Designing an antibody Fv against a DUF721 protein

A helix-borne leucine, just after a proline, sits amid loops from both antibody chains in the starting complex. It belongs to the target, a DUF721 domain-containing protein from a Bacteroidota bacterium. All structures and binding effects here are computed predictions, not experimental findings.

Target sequence: MSDIKPLGKVLEDLLQMYRLKSKVNEVNLTRDWEAIVGPLIAKKTEKIVLKNGVLHITISSAPLKQELRYSKDQILSLIEERFGKGYVTGLEVH

Starting Fv: VH: EVQLVESGGGLVQPGGSLRLSCVASGFTSDDADMNWVRQAPGKGLEWLSYINADGILIYYADSVKGRFTISRDNAKNSMYLQMNSLRAEDTAVYYCVRSGYEDNEDNQLEIEESWGQGTLVTVSS VL: DIVMTQSPLSLPVTPGEPASISCRSSQSLFHLPFQYLDWYLQKPGQSPQLLIYLASYRASGVPDRFSGSGSGTDFTLKISRVEAEDVGVYYCMQSFPPKTFGQGTRLEIK

Binder residues are marked heavy or light and numbered sequentially along each chain; unmarked residues are the target's. Each mutant is compared with the parent sequence, the best design so far.

The first mutant changes heavy Asn52 to Tyr, light Phe34 to Arg and light Pro97 to Met. The asparagine hydrogen-bonds to Glu34, the phenylalanine touches Leu40 and Leu64, and the proline meets Pro39. Is predicted binding poorer or better?

Result: Poorer, with no reliable placement on the target. Putting a charge against two leucines may be costly, though no edit is isolated.

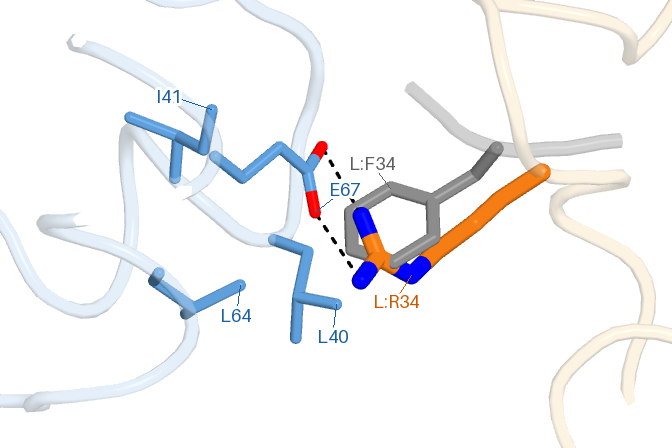
Light Phe34 to Arg near Leu40 and Leu64, with the old side chain gray, the new orange and target residues blue. The close-ups each come from a single predicted structure, whose polar contacts are dashed; only those that persist from model to model count as bonds in the text.

Suppose we change heavy Tyr101 to Ser and light Phe96 to Gln, replacing rings that touch Leu40 and Lys43, and Gly38 and Pro39, respectively. Would predicted binding change?

Result: It is about as good as before, and the parent stays. The serine hydrogen-bonds to Lys44 and the glutamine touches Pro39. New bonds from heavy Asp103 to Ser61 and Ala62 may offset those lost at Glu34.

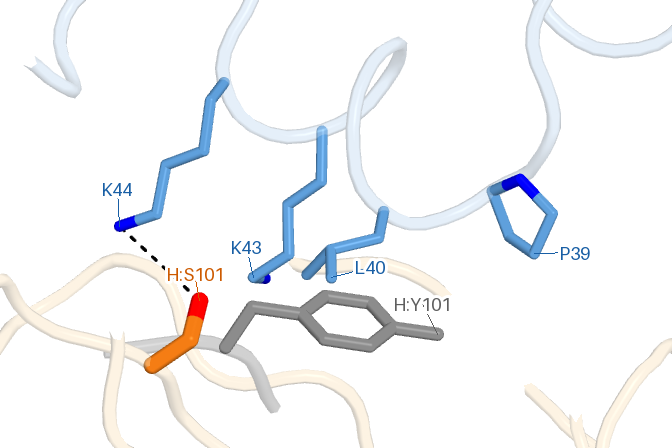
Heavy Tyr101 to Ser near Leu40, Lys43 and Lys44.

Does changing only light Phe96 to Leu, where CDR-L3 rests on Gly38 and Pro39, disrupt or promote association?

Result: Predicted association improves greatly, and this becomes the parent sequence. Leucine keeps the Pro39 contact, while heavy Tyr101 and heavy Asp103 gain hydrogen bonds to Lys44 and Ser61. A smaller nonpolar group may let the Fv settle better, since similar bonds brought the previous mutant no net gain.

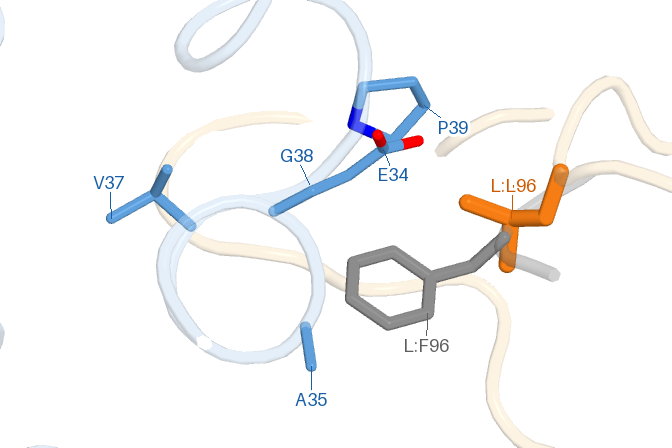
Light Phe96 to Leu near Gly38 and Pro39.

In CDR-H3, take heavy Asp103 to Val, heavy Asn107 to Arg and heavy Leu109 to Asn. The aspartate bonds to Ser61 and Ala62, the asparagine grazes Ala62 and Pro63, and the leucine meets Leu40. Is this a stronger or weaker candidate?

Result: Far weaker in the prediction, with no dependable pose. Losing both hydrogen bonds and nonpolar packing could explain it.

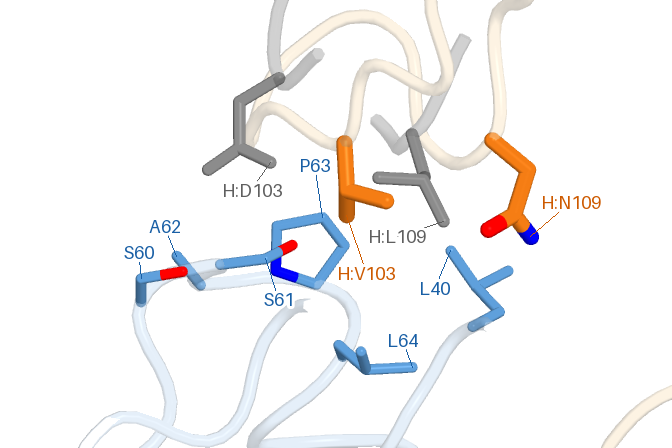
Heavy Leu109 to Asn and heavy Asp103 to Val, overlaid on the earlier pose near Leu40 and Ser61.

Briefly: light Leu32 to Ile, light Tyr36 to Met, and binding? In CDR-L1, the leucine lies against Ser71, Gln74, Ile75 and Leu78, and the tyrosine against Pro39 and Leu40.

Result: Predicted binding is severely impaired, and the pose is uncertain. Methionine lacks the tyrosine's ring and hydroxyl, and isoleucine's branching may fit the helix less well.

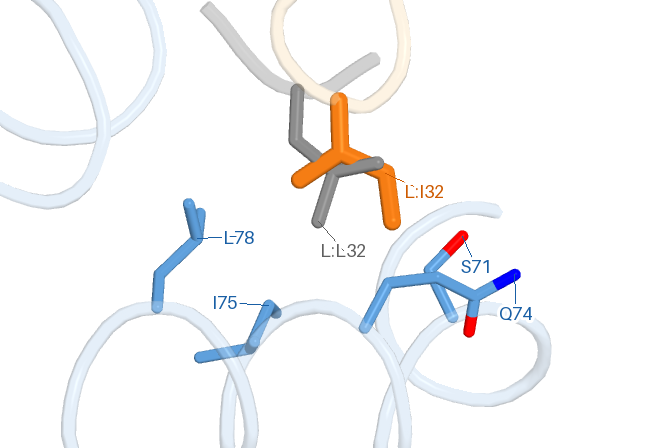
Light Leu32 to Ile near Gln74, Ile75 and Leu78.

Is light Tyr36 to Asp alone expected to increase affinity? The tyrosine covers Pro39 and Leu40 and hydrogen-bonds to the latter's backbone.

Result: No; a large decrease is expected, and no convincing complex forms. Aspartate is probably too short for that bond and too polar for that surface.

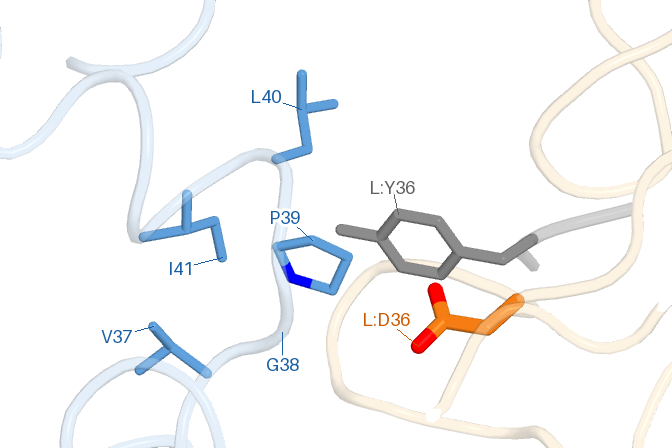
Light Tyr36 to Asp near Pro39 and Leu40.

Heavy Leu109 to Ala and light Leu32 to Ala shorten side chains touching Leu40 and the Ile75 helix, respectively. Does modelled binding differ from the parent's?

Result: Yes, it is far poorer, with no trustworthy pose. Alanine presumably cannot fill one or both nonpolar spaces.

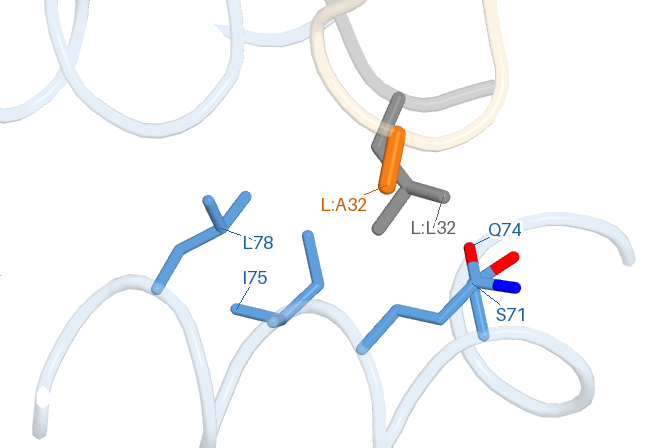
Light Leu32 to Ala near Ser71, Ile75 and Leu78.

Suppose we change heavy Tyr101 to Ile, light His31 to Lys and light Leu32 to Phe. The tyrosine contacts Leu40 and Lys44, the histidine Val37 and Gly38, and the leucine the Ile75 helix. Would this be a better or poorer binder?

Result: It is predicted to be about as good, so the parent stays. Isoleucine retains the backbone bond to Lys44, lysine bonds to the Ala35 backbone, and phenylalanine keeps Ile75 but loses Leu78. Bulky replacements seem to preserve enough packing.

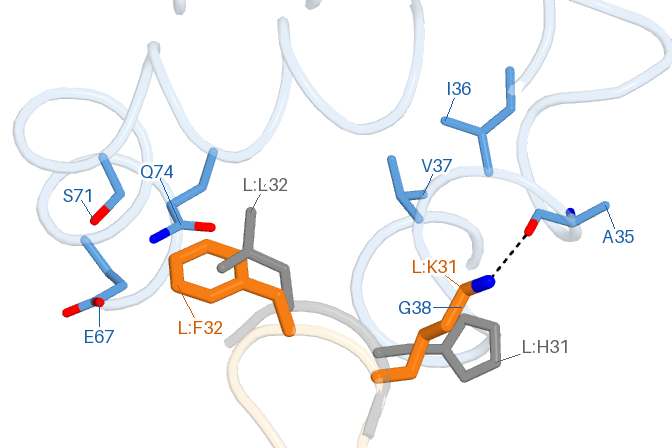
Light Leu32 to Phe and light His31 to Lys near Ala35, Gly38 and Gln74.

Do heavy Tyr59 to Lys, heavy Asp106 to Ser and light His31 to Lys disrupt or promote association? The tyrosine brushes Glu34, the aspartate has no lasting contact, and the histidine touches Val37 and Gly38.

Result: Predicted association is promoted, and all three edits are kept. Heavy Lys59 forms a salt bridge with Glu34, light Lys31 bonds to the Ala35 backbone, and the serine stays free. Charge pairing plausibly helps, but its share is unknown.

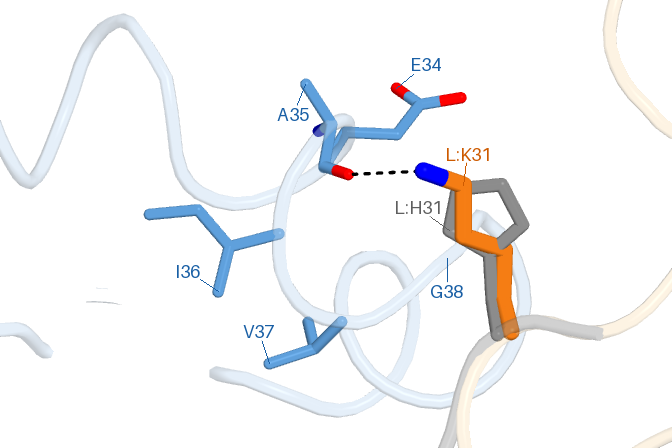
Light His31 to Lys near Ala35 and Gly38.

Would heavy Leu57 to Lys with heavy Tyr101 to Val make a stronger or weaker candidate? The CDR-H2 leucine now has no steady partner, while the tyrosine contacts Leu40 and Lys44.

Result: Neither; predicted binding is equivalent, and the parent stays. Lysine adds a salt bridge to Glu34, and valine keeps the backbone bond while touching Leu40, Lys43 and Lys44. These extra contacts bring no evident gain.

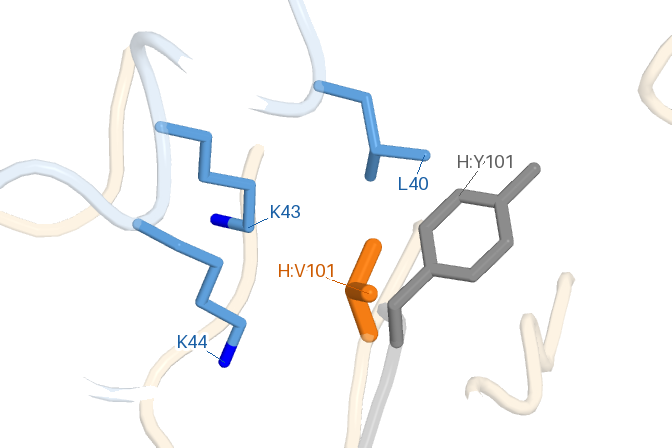
Heavy Tyr101 to Val near Leu40, Lys43 and Lys44.

Briefly: heavy Asp103 to Phe, heavy Leu109 to Trp, light Lys31 to Thr, and binding? The aspartate bonds to Ser61 and Ala62, the leucine touches Leu40 and Leu64, and the lysine bonds to Ala35.

Result: Predicted binding falls sharply, leaving the pose unresolved. The large rings may crowd the interface, and hydrogen bonds are probably lost.

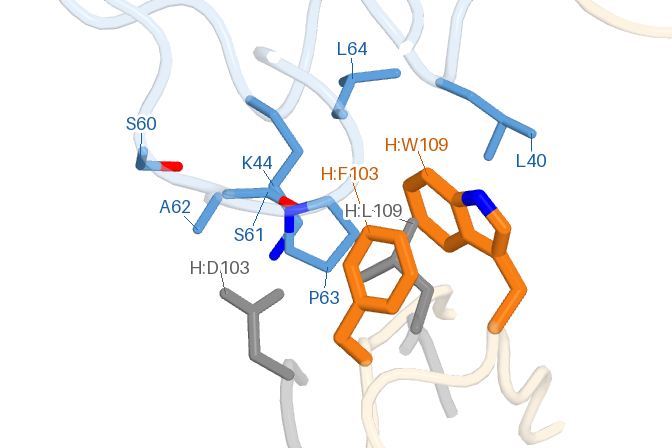
Heavy Asp103 to Phe and heavy Leu109 to Trp near Leu40, Ser61 and Leu64.

Are heavy Asn52 to Phe and heavy Asn107 to Asp expected to increase affinity? The first asparagine only skims Lys43, the second Ala62 and Pro63.

Result: No; a decrease is expected. Phenylalanine leans on Lys43 and aspartate grazes Pro63, contacts that do not explain the decline.

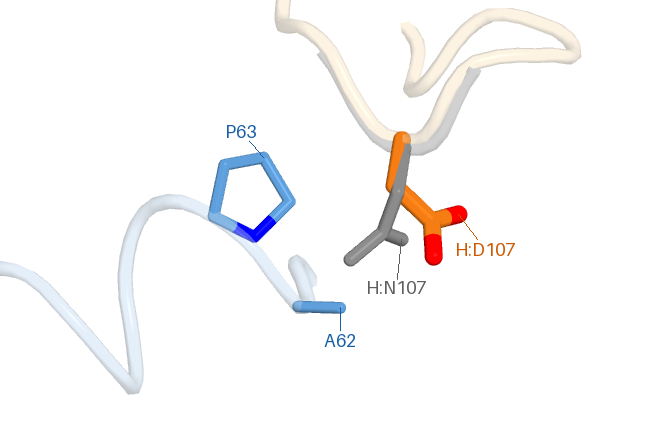
Heavy Asn107 to Asp near Ala62 and Pro63.

Heavy Leu57 to Lys and light Pro33 to Ser replace an unengaged leucine and a proline resting on Glu67. Is predicted binding poorer or better?

Result: Better, and both edits join the parent sequence. Lysine pairs with Glu34, serine hydrogen-bonds to Glu67, and light Leu32 and light Phe34 gain contact with Ile41. The same lysine brought no gain alongside heavy Val101, so the serine may matter, though it is not tested alone.

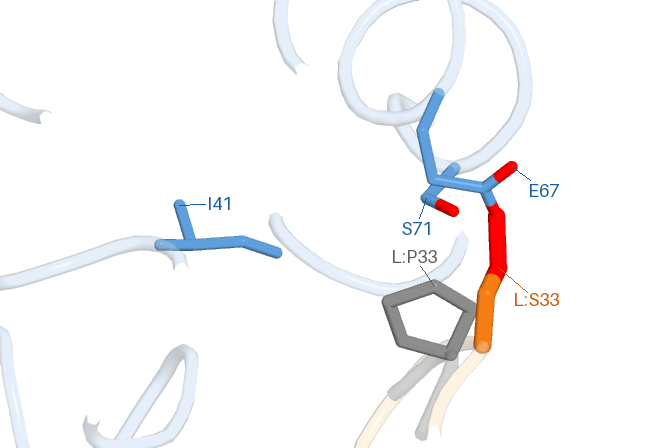
Light Pro33 to Ser near Ile41 and Glu67.

Suppose we change heavy Asn107 to Ser, heavy Leu109 to Asp and light Ser33 to Thr. The asparagine brushes Ala62 and Pro63, the leucine covers Leu40 and Leu64, and the old serine bonds to Glu67. Would this be a better or poorer binder?

Result: A poorer one, as modelled. Neither new heavy residue holds a contact, and threonine touches Glu67 without the hydrogen bond. Lost packing and bonding may both contribute.

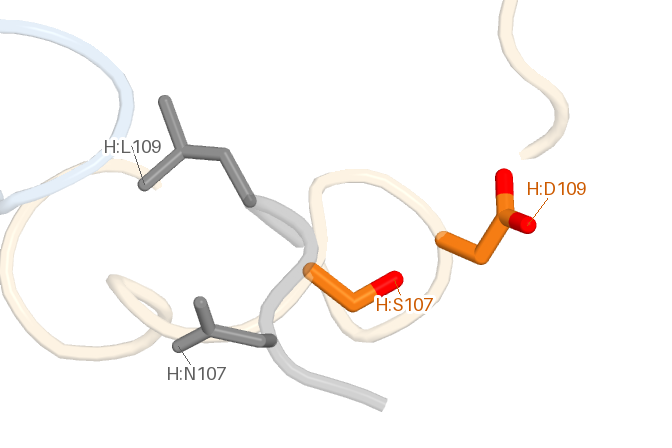
Heavy Leu109 to Asp and heavy Asn107 to Ser, with the old binder overlaid on the new pose and no target residue drawn.

Do light Leu32 to Gly and light Phe34 to Pro disrupt or promote association? The leucine contacts Val37, Ile41, Gln74, Ile75 and Leu78, and the phenylalanine Leu40, Ile41 and Leu64.

Result: Predicted association is badly disrupted. Glycine hardly reaches the target and proline keeps only Ile41, probably leaving the nonpolar surface underfilled.

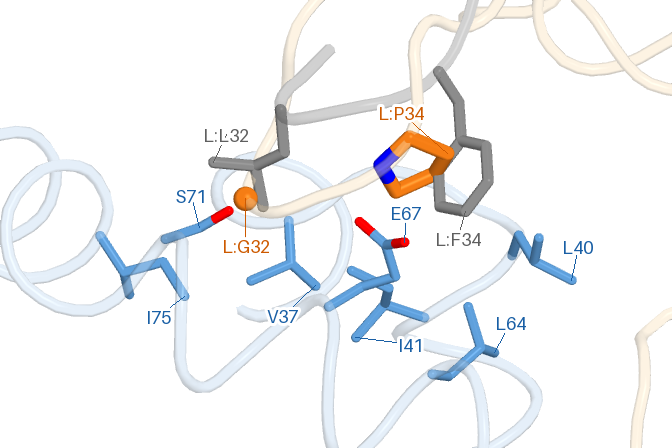
Light Leu32 to Gly and light Phe34 to Pro near Ile41, Leu64 and Ile75.

Would heavy Lys57 to His, light Ser33 to Asn and light Tyr36 to Glu make a stronger or weaker candidate? The lysine pairs with Glu34, the serine bonds to Glu67, and the tyrosine covers Gly38 through Leu40.

Result: Far weaker, by prediction. Asparagine keeps the Glu67 bond, but histidine loses the salt bridge and glutamate touches only Pro39. Given the earlier aspartate at light position 36, losing the tyrosine is a likely cause.

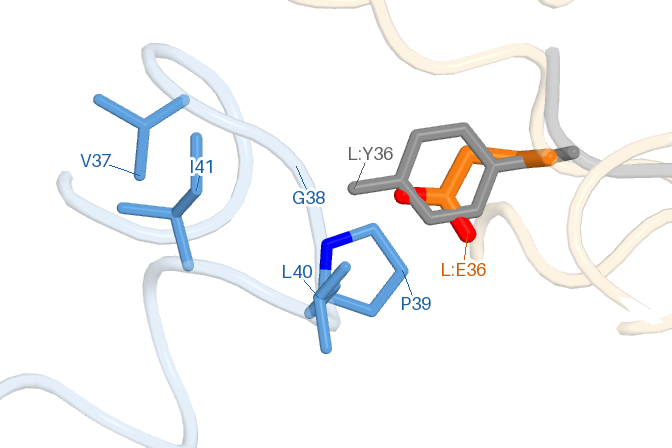
Light Tyr36 to Glu near Gly38, Pro39 and Leu40.

The best design carries heavy Leu57 to Lys, heavy Tyr59 to Lys, heavy Asp106 to Ser, light His31 to Lys, light Pro33 to Ser and light Phe96 to Leu. It is predicted to bind far better than the start, with moderate confidence in its interface.

Final Fv: VH: EVQLVESGGGLVQPGGSLRLSCVASGFTSDDADMNWVRQAPGKGLEWLSYINADGIKIKYADSVKGRFTISRDNAKNSMYLQMNSLRAEDTAVYYCVRSGYEDNESNQLEIEESWGQGTLVTVSS VL: DIVMTQSPLSLPVTPGEPASISCRSSQSLFKLSFQYLDWYLQKPGQSPQLLIYLASYRASGVPDRFSGSGSGTDFTLKISRVEAEDVGVYYCMQSLPPKTFGQGTRLEIK

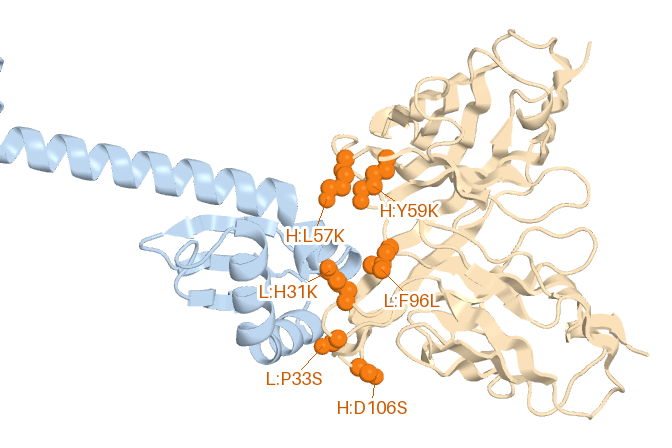
The final complex, with the target pale blue, the binder pale orange and changed side chains as orange spheres.

The predictions favor nonpolar cover over Pro39, Leu40, Ile41, Leu64 and Ile75, supplied by light Leu32, light Phe34, light Tyr36, light Leu96 and heavy Leu109. The clearest evidence, from single edits, supports leucine at light 96 and tyrosine at light 36. Around this core, grouped edits suggest polar partners: lysines at heavy 57 and 59 for Glu34, light Lys31 for the Ala35 backbone, light Ser33 for Glu67, and heavy Asp103 for Ser61 and Ala62. Heavy 101 appears tolerant, perhaps because it bonds through its backbone. The predictions disfavor designs that put charges in the core, trim its leucines to alanine or glycine, or place large rings at heavy 103 and 109 together.